# Variants of a minibinder against a Rieske domain protein

The target was a Rieske domain-containing protein from Alphaproteobacteria, possibly a single domain of it. Its binding site spanned several strands and neighbouring loops.

Target sequence: MREIFVANTDEIEDRERKVIVDGDLEIGVFRLGEDFFAWENNCPHSGGPICQGRIMNRVIENLDENKKSHGFLYVDEDVHIICPWHGFEFNIRTGVHPGDSQAKLNGYVVVVRDGGVYVEIE

Starting binder, a helical design of 93 residues: SKEYRMKRIRKVSFWRYFSELAKALEEGDIKEAQDMKDFLASADIELIRPYFPEDIIDAMEEHINFMRENPELDKEELVKKLEKIIKMLMEMN

Backbone model:
């Protein structure tokens, strides 16, 4: 196991990412508030460049007991990364698709130490 | 069911994409509007086709093709197309 230095924390803006390359492996390191998450740049749907995706709040449908829709609601605490190829989206914190728990991004451990952001590889 | 849940989530996702573009245009946020156009123009309509009724997928495809062919903003015509597809997505069962 080895660590790769990504950036200082202040070099990655809230709701942004930095992509690093390690051989054939591309990893996006995303910031959300003071938290950092690392995902492989490989969408499980068709291999799309998920780390180039837009970062947007999740929207849910407001369904009543009879499954009638009363519109849509933005969910402030749920932030998603959206693959630019097919619009597949994944929770930035968990890497999981909201409609299919088996659709997951490959994740890596992020270490924040002395104002630096590191990713553990292998 | 998983299929029902996937249809609802995809419905909401595409409503959001088109609505965010319309919002950016209405607010005069040209950078955001262009970024949303580029995002939507990159979509592979054939991979999303199973999740939508034929009339809705045809409308989305028409809109995406229009954006690919017109990379510059044409606010009036684009807004008309957006209002149509946003309404169709809201009313989708």
């Amino acid at each position: 196991m080895r660590e790769i230095f990504v950036a200082n924390t202040d070099e990655i803006e809230d709701r942004e990412r930095k992509v690093i390359v390690d051989g054939d492996l591309e990893i996006g390191v995303f910031r959300l508030g003071e938290d950092f998450f690392a995902w492989e740049n490989n969408c499980p749907h068709s291999g799309g460049p998920i780390c180039q995706g837009r970062i947007m709040n999740r929207v849910i449908e407001n369904l009543d007991e009879n499954k009638k829709s009363h519109g849509f609601l933005y969910v402030d605490e749920d932030v998603h990364i959206i693959c630019p190829w097919h619009g597949f989206e994944f929770n930035i914190r968990t890497g999981v698709h909201p409609g299919d728990s088996q659709a997951k991004l490959n994740g890596y451990v992020v270490v924040v130490r002395d104002g630096g952001v590191y990713v553990e590889i292998e | 069911s998983k299929e029902y849940r996937m249809k609802r989530i995809r419905k909401v996702s595409f409503w959001r994409y088109f609505s965010e573009l319309a919002k950016a245009l209405e607010e005069g946020d040209i950078k955001e509007a262009q970024d949303m156009k580029d995002f939507l123009a990159s979509a592979d309509i054939e991979l999303i086709r199973p999740y939508f009724p034929e009339d809705i997928i045809d409308a989305m495809e028409e809109h995406i093709n229009f954006m690919r062919e017109n990379p510059e903003l044409d606010k009036e015509e684009l807004v008309k197309k957006l209002e149509k597809i946003i309404k169709m997505l809201m009313e989708m069962n």

All structures and effects of sequence changes were inferred by computation, not measured. Each mutant was built on the incumbent, the best design up to that point, and compared with it.

## Tyrosine 51 to asparagine

Binder Tyr51, in helix 3, had no consistent contact with the target. Introducing asparagine was predicted to leave binding essentially intact, and the incumbent stayed. Asn51 also lay outside the interface, which probably explained the tolerance.

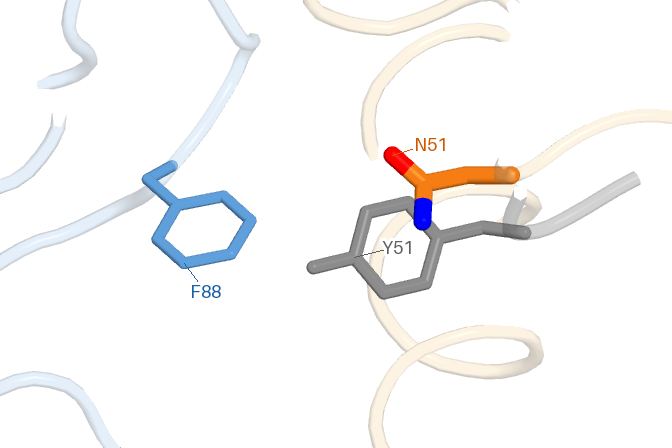
Tyrosine 51 (gray) to asparagine (orange), with target Phe88 (blue). Here and below, any dashes link polar atoms that lie close in one sampled model; a bond that most other predictions lack is treated as absent in the text.

## Methionine 6 to glutamate, arginine 16 to glutamate, glutamate 32 to tyrosine

In binder helix 1, Met6 rested on target His97 and Gly99. Binder Arg16 lay against target Met56, Val59 and Tyr74, hydrogen-bonded to the Asn57 backbone and formed a salt bridge with Glu89. In helix 2, Glu32 paired with target Arg54.

The consequence of these swaps was far worse predicted binding. The mutant could not be placed reliably on the target. Lost salt bridges were a plausible cause, though no swap was isolated.

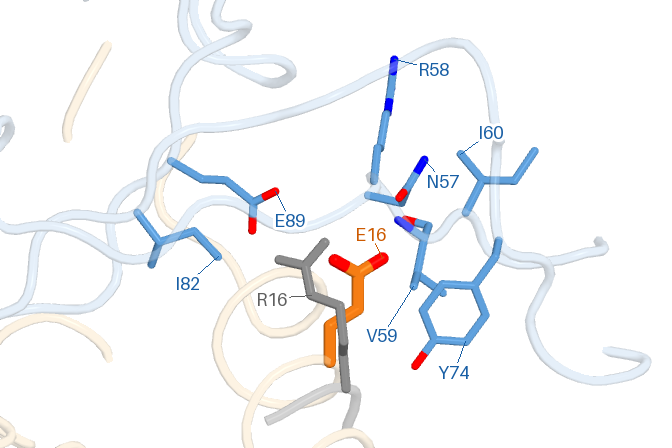
Arginine 16 to glutamate, overlaid on the incumbent's pose, with target Asn57, Val59, Tyr74 and Glu89.

## Tyrosine 17 to methionine, aspartate 35 to alanine, methionine 90 to glutamate

Binder Tyr17, in helix 1, touched target Met56, Ile82 and Gly87, hydrogen-bonding to the Gly87 backbone. Asp35 in helix 2 grazed target Arg54, and Met90 in helix 5 met target Phe72.

Predicted affinity showed a large improvement, and this mutant became the incumbent. Met17 only brushed Ile82 and Gly87, while Ala35 and Glu90 kept their predecessors' contacts. Binder Ser13 gained a hydrogen bond to the Gly87 backbone, and binder Arg16 and Phe39 reached target Ile82 and Gly53, respectively. Removing the tyrosine may have let the binder settle closer, but no single swap could be credited.

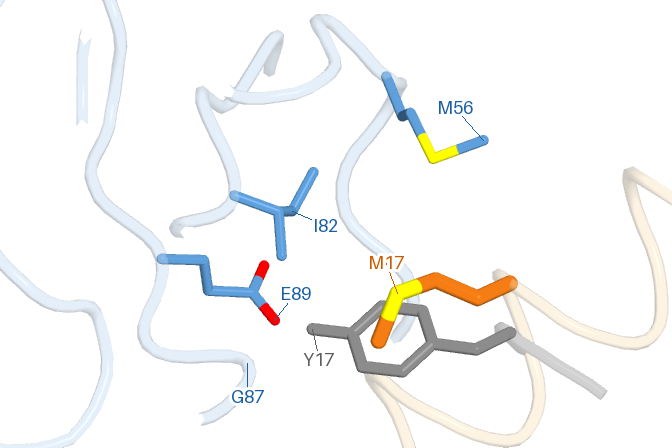
Tyrosine 17 to methionine, with target Met56, Ile82, Gly87 and Glu89.

## Glutamate 90 to tyrosine

Binder Glu90 leaned on target Phe72. With tyrosine engineered in, the target was expected to find the binder a roughly unchanged partner, so glutamate stayed. Tyr90 touched target Gly71 as well as Phe72, suggesting that a negative charge was unnecessary here.

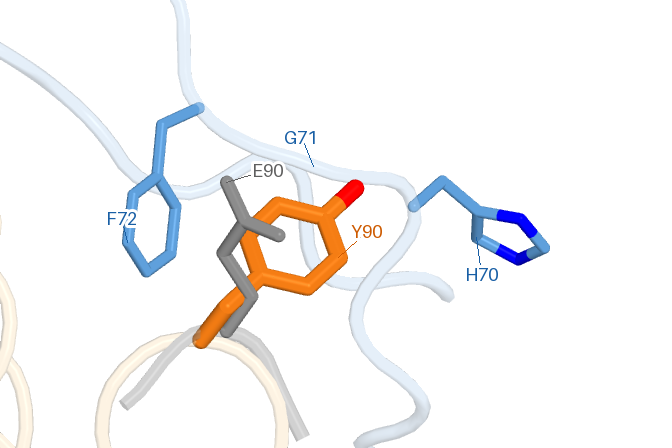
Glutamate 90 to tyrosine, with target His70, Gly71 and Phe72.

## Serine 13 to tyrosine

Binder Ser13, in helix 1, hydrogen-bonded to target Glu89 and the Gly87 backbone. Introducing tyrosine was predicted to lower binding sharply. Tyr13 lay against target Ile82 and Gly87 without those bonds. Binder Phe14 lost target His86, and binder Phe39 lost Gly53 and Cys83. The ring probably crowded a closely fitting spot.

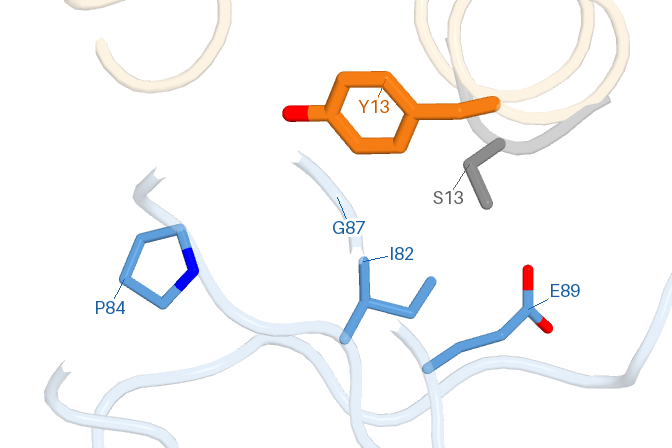
Serine 13 to tyrosine, with target Ile82, Pro84, Gly87 and Glu89.

## Arginine 5 to lysine

Binder Arg5, early in helix 1, touched target Gly99 and hydrogen-bonded to its backbone. With lysine in its place, modelled binding worsened. Lys5 kept the contact but not the bond, so arginine's reach and branched tip apparently offered more than charge alone.

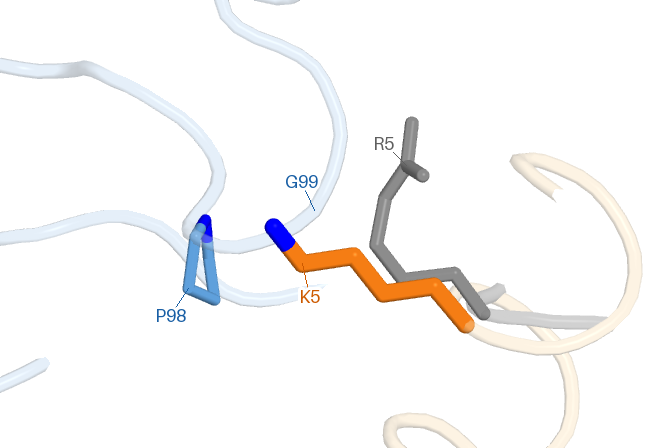
Arginine 5 to lysine, with target Pro98 and Gly99.

## Leucine 82 to serine

Binder Leu82, in helix 5, made no persistent target contact. Computed affinity improved with serine, and this mutant became the incumbent. Ser82 also stayed off the interface. Elsewhere, binder Val12 regained contact with target Glu61, while binder Leu47 lost target His86. These shifts did not clearly explain the gain.

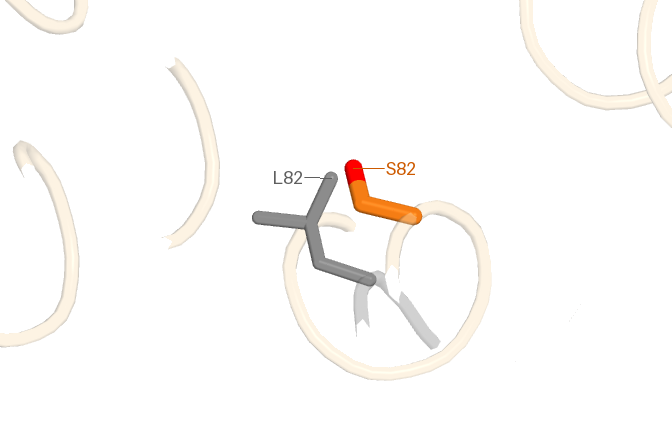
Leucine 82 to serine, with no target residue near enough to draw.

## Glutamate 90 to aspartate

Binder Glu90 still rested against target Phe72. With aspartate built in, the target was expected to find the binder a looser partner. Asp90 hardly reached the ring. Since tyrosine had been tolerated, length seemed to matter more than charge.

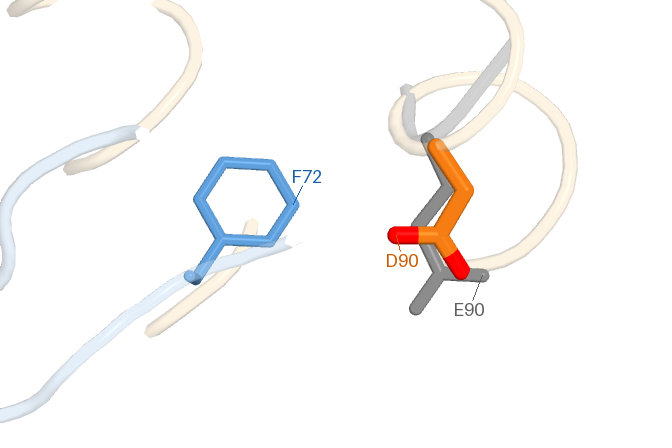
Glutamate 90 to aspartate, with target Phe72.

## Arginine 16 to histidine

Binder Arg16 stretched across target Met56, Val59, Tyr74 and Ile82, bonding to the Asn57 backbone and pairing with Glu89. Introducing histidine was predicted to lower binding greatly. His16 retained only Met56, Val59 and Tyr74, and binder Arg5 and Ser13 lost their hydrogen bonds to the target backbone. Shorter and mostly neutral, histidine probably could not replace arginine's polar anchoring.

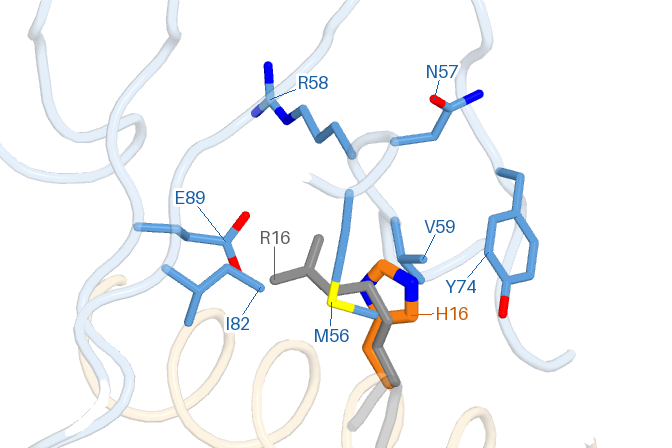
Arginine 16 to histidine, with target Met56, Asn57, Val59, Tyr74, Ile82 and Glu89.

## Serine 13 to histidine

Binder Ser13 held its hydrogen bonds to target Gly87 and Glu89. The consequence of histidine here was weaker predicted binding. His13 touched Gly87 but made neither bond, and binder Phe14 lost target His86 and Gly87. As with tyrosine, a ring seemed ill suited to a space that fitted a small hydroxyl.

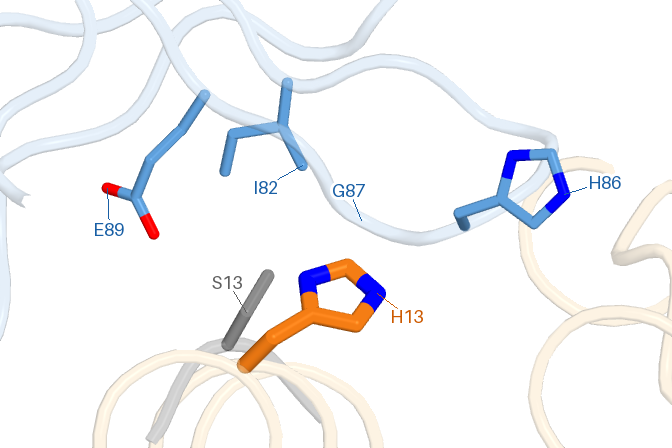
Serine 13 to histidine, with target Ile82, His86, Gly87 and Glu89.

## Arginine 8 to lysine

Binder Arg8, in helix 1, formed a salt bridge with target Glu61. Predicted affinity with lysine showed a steep decline from the incumbent. No trustworthy bound arrangement emerged, leaving the new contacts unknown. Because the charge was conserved, the geometry of arginine's flat guanidinium group may have been what mattered.

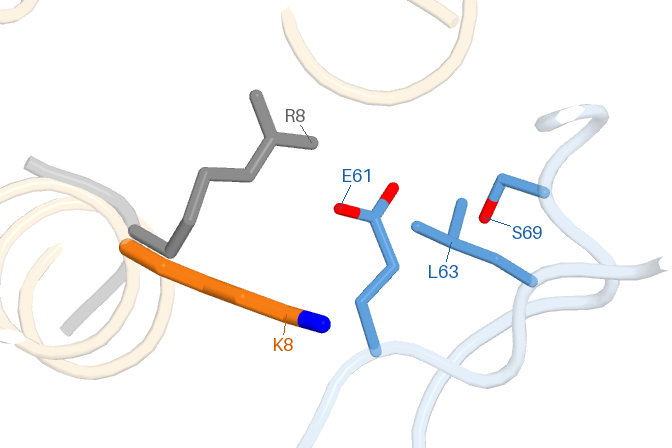
Arginine 8 to lysine, with target Glu61, Leu63 and Ser69.

## Aspartate 44 to isoleucine

Binder Asp44, in a loop, hydrogen-bonded to target Trp85, backbone to backbone. With isoleucine installed, the target was expected to find much the same partner, and aspartate stayed. Ile44 kept the bond and also nestled against Trp85. The main chain probably supplied the useful interaction.

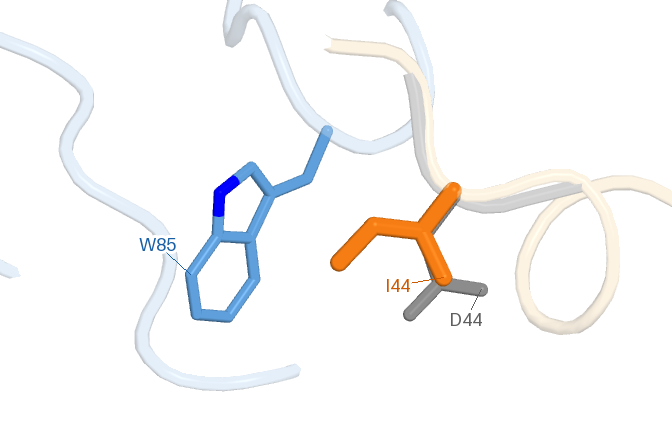
Aspartate 44 to isoleucine, with target Trp85.

## Glutamate 32 to arginine

Binder Glu32 formed a salt bridge with target Arg54. Introducing arginine was predicted to lower binding severely. Arg32 only skimmed Arg54, and contacts gained elsewhere did not compensate. The swap likely turned attraction into repulsion.

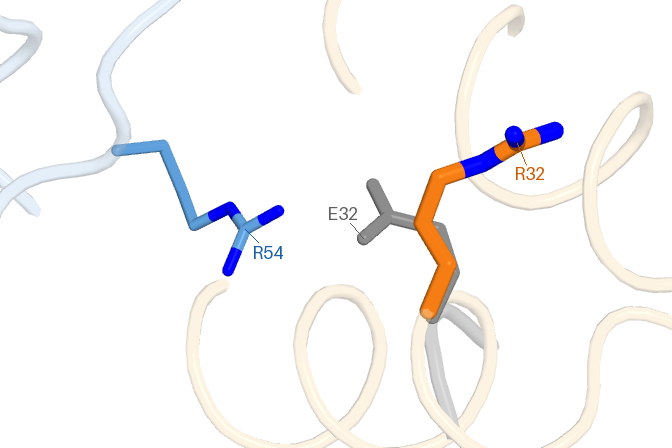
Glutamate 32 to arginine, with target Arg54.

## Glutamate 32 to lysine

This swap also altered the pairing of binder Glu32 with target Arg54. As a consequence, computed binding worsened. Lys32 scarcely met Arg54, again suggesting a penalty for reversing the charge. The contacts did not establish why lysine cost less than arginine.

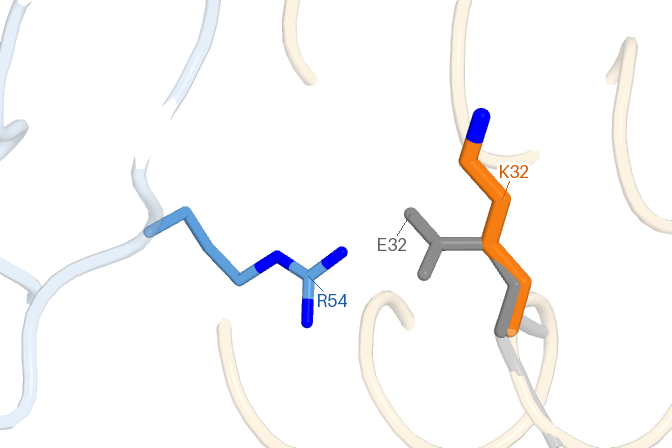
Glutamate 32 to lysine, with target Arg54.

## Valine 12 to alanine

Binder Val12, in helix 1, sat against target Val59, Glu61 and Phe72. Predicted affinity improved with alanine, making this mutant the incumbent. Ala12 kept Val59 and Phe72, while binder Met36 and Leu47 picked up target Met56 and His86, respectively. The smaller side chain may have eased crowding beside Glu61.

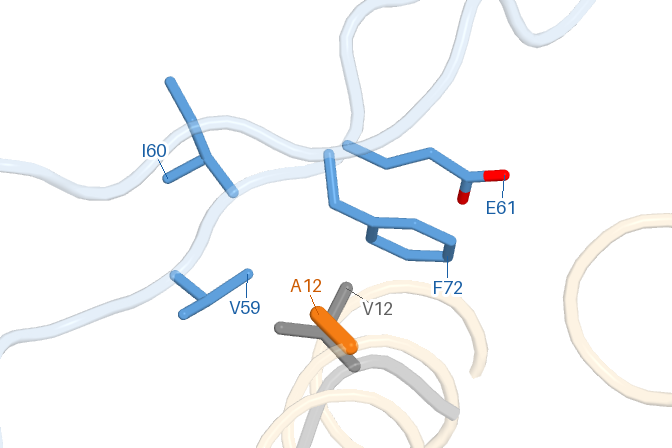
Valine 12 to alanine, with target Val59, Glu61 and Phe72.

## Lysine 11 to valine

Binder Lys11, in helix 1, ran along target Phe72 and Glu61, forming a salt bridge with the latter. With valine engineered in, the target was expected to find the binder a looser partner. Val11 touched only Phe72, so the missing charge pair was the likely cause.

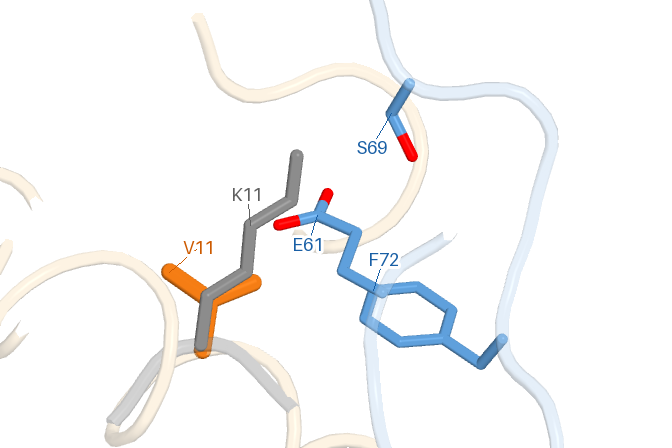
Lysine 11 to valine, with target Glu61, Ser69 and Phe72.

## The final design

The best design overall was the incumbent that emerged from valine 12 to alanine. It also carried tyrosine 17 to methionine, aspartate 35 to alanine, methionine 90 to glutamate and leucine 82 to serine. Its predicted binding was far better than the starting design's, with a confidently modelled interface.

Final sequence: SKEYRMKRIRKASFWRMFSELAKALEEGDIKEAQAMKDFLASADIELIRPYFPEDIIDAMEEHINFMRENPELDKEELVKKSEKIIKMLEEMN

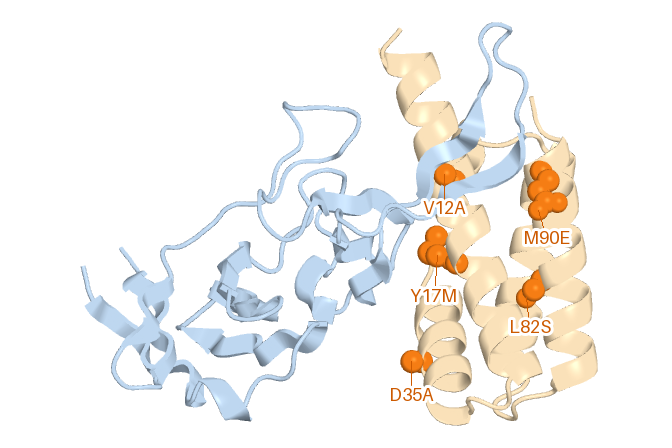
The final complex, with the target pale blue, the binder pale orange and side chains that differ from the start as orange spheres.

## What the predictions favored

Binder helix 1 carried much of the interface. The predictions favored arginine at 5 for the target's Gly99 backbone, arginine at 8 and lysine at 11 for Glu61, and arginine at 16 for Asn57, Glu89 and the nearby hydrophobic patch. Between these long side chains they favored small ones: alanine at 12 and a hydrogen-bonding serine at 13.

Elsewhere they favored glutamate at 32 opposite target Arg54, and enough length at 90 to reach target Phe72. Binder Trp15 and Phe39 supplied broad aromatic contacts but were never varied, while positions 44 and 51 tolerated the swaps tried.

The predictions argued against rings at 13, positive charge at 32, shortening at 11, 16 or 90, and treating lysine as a substitute for arginine at 5 or 8.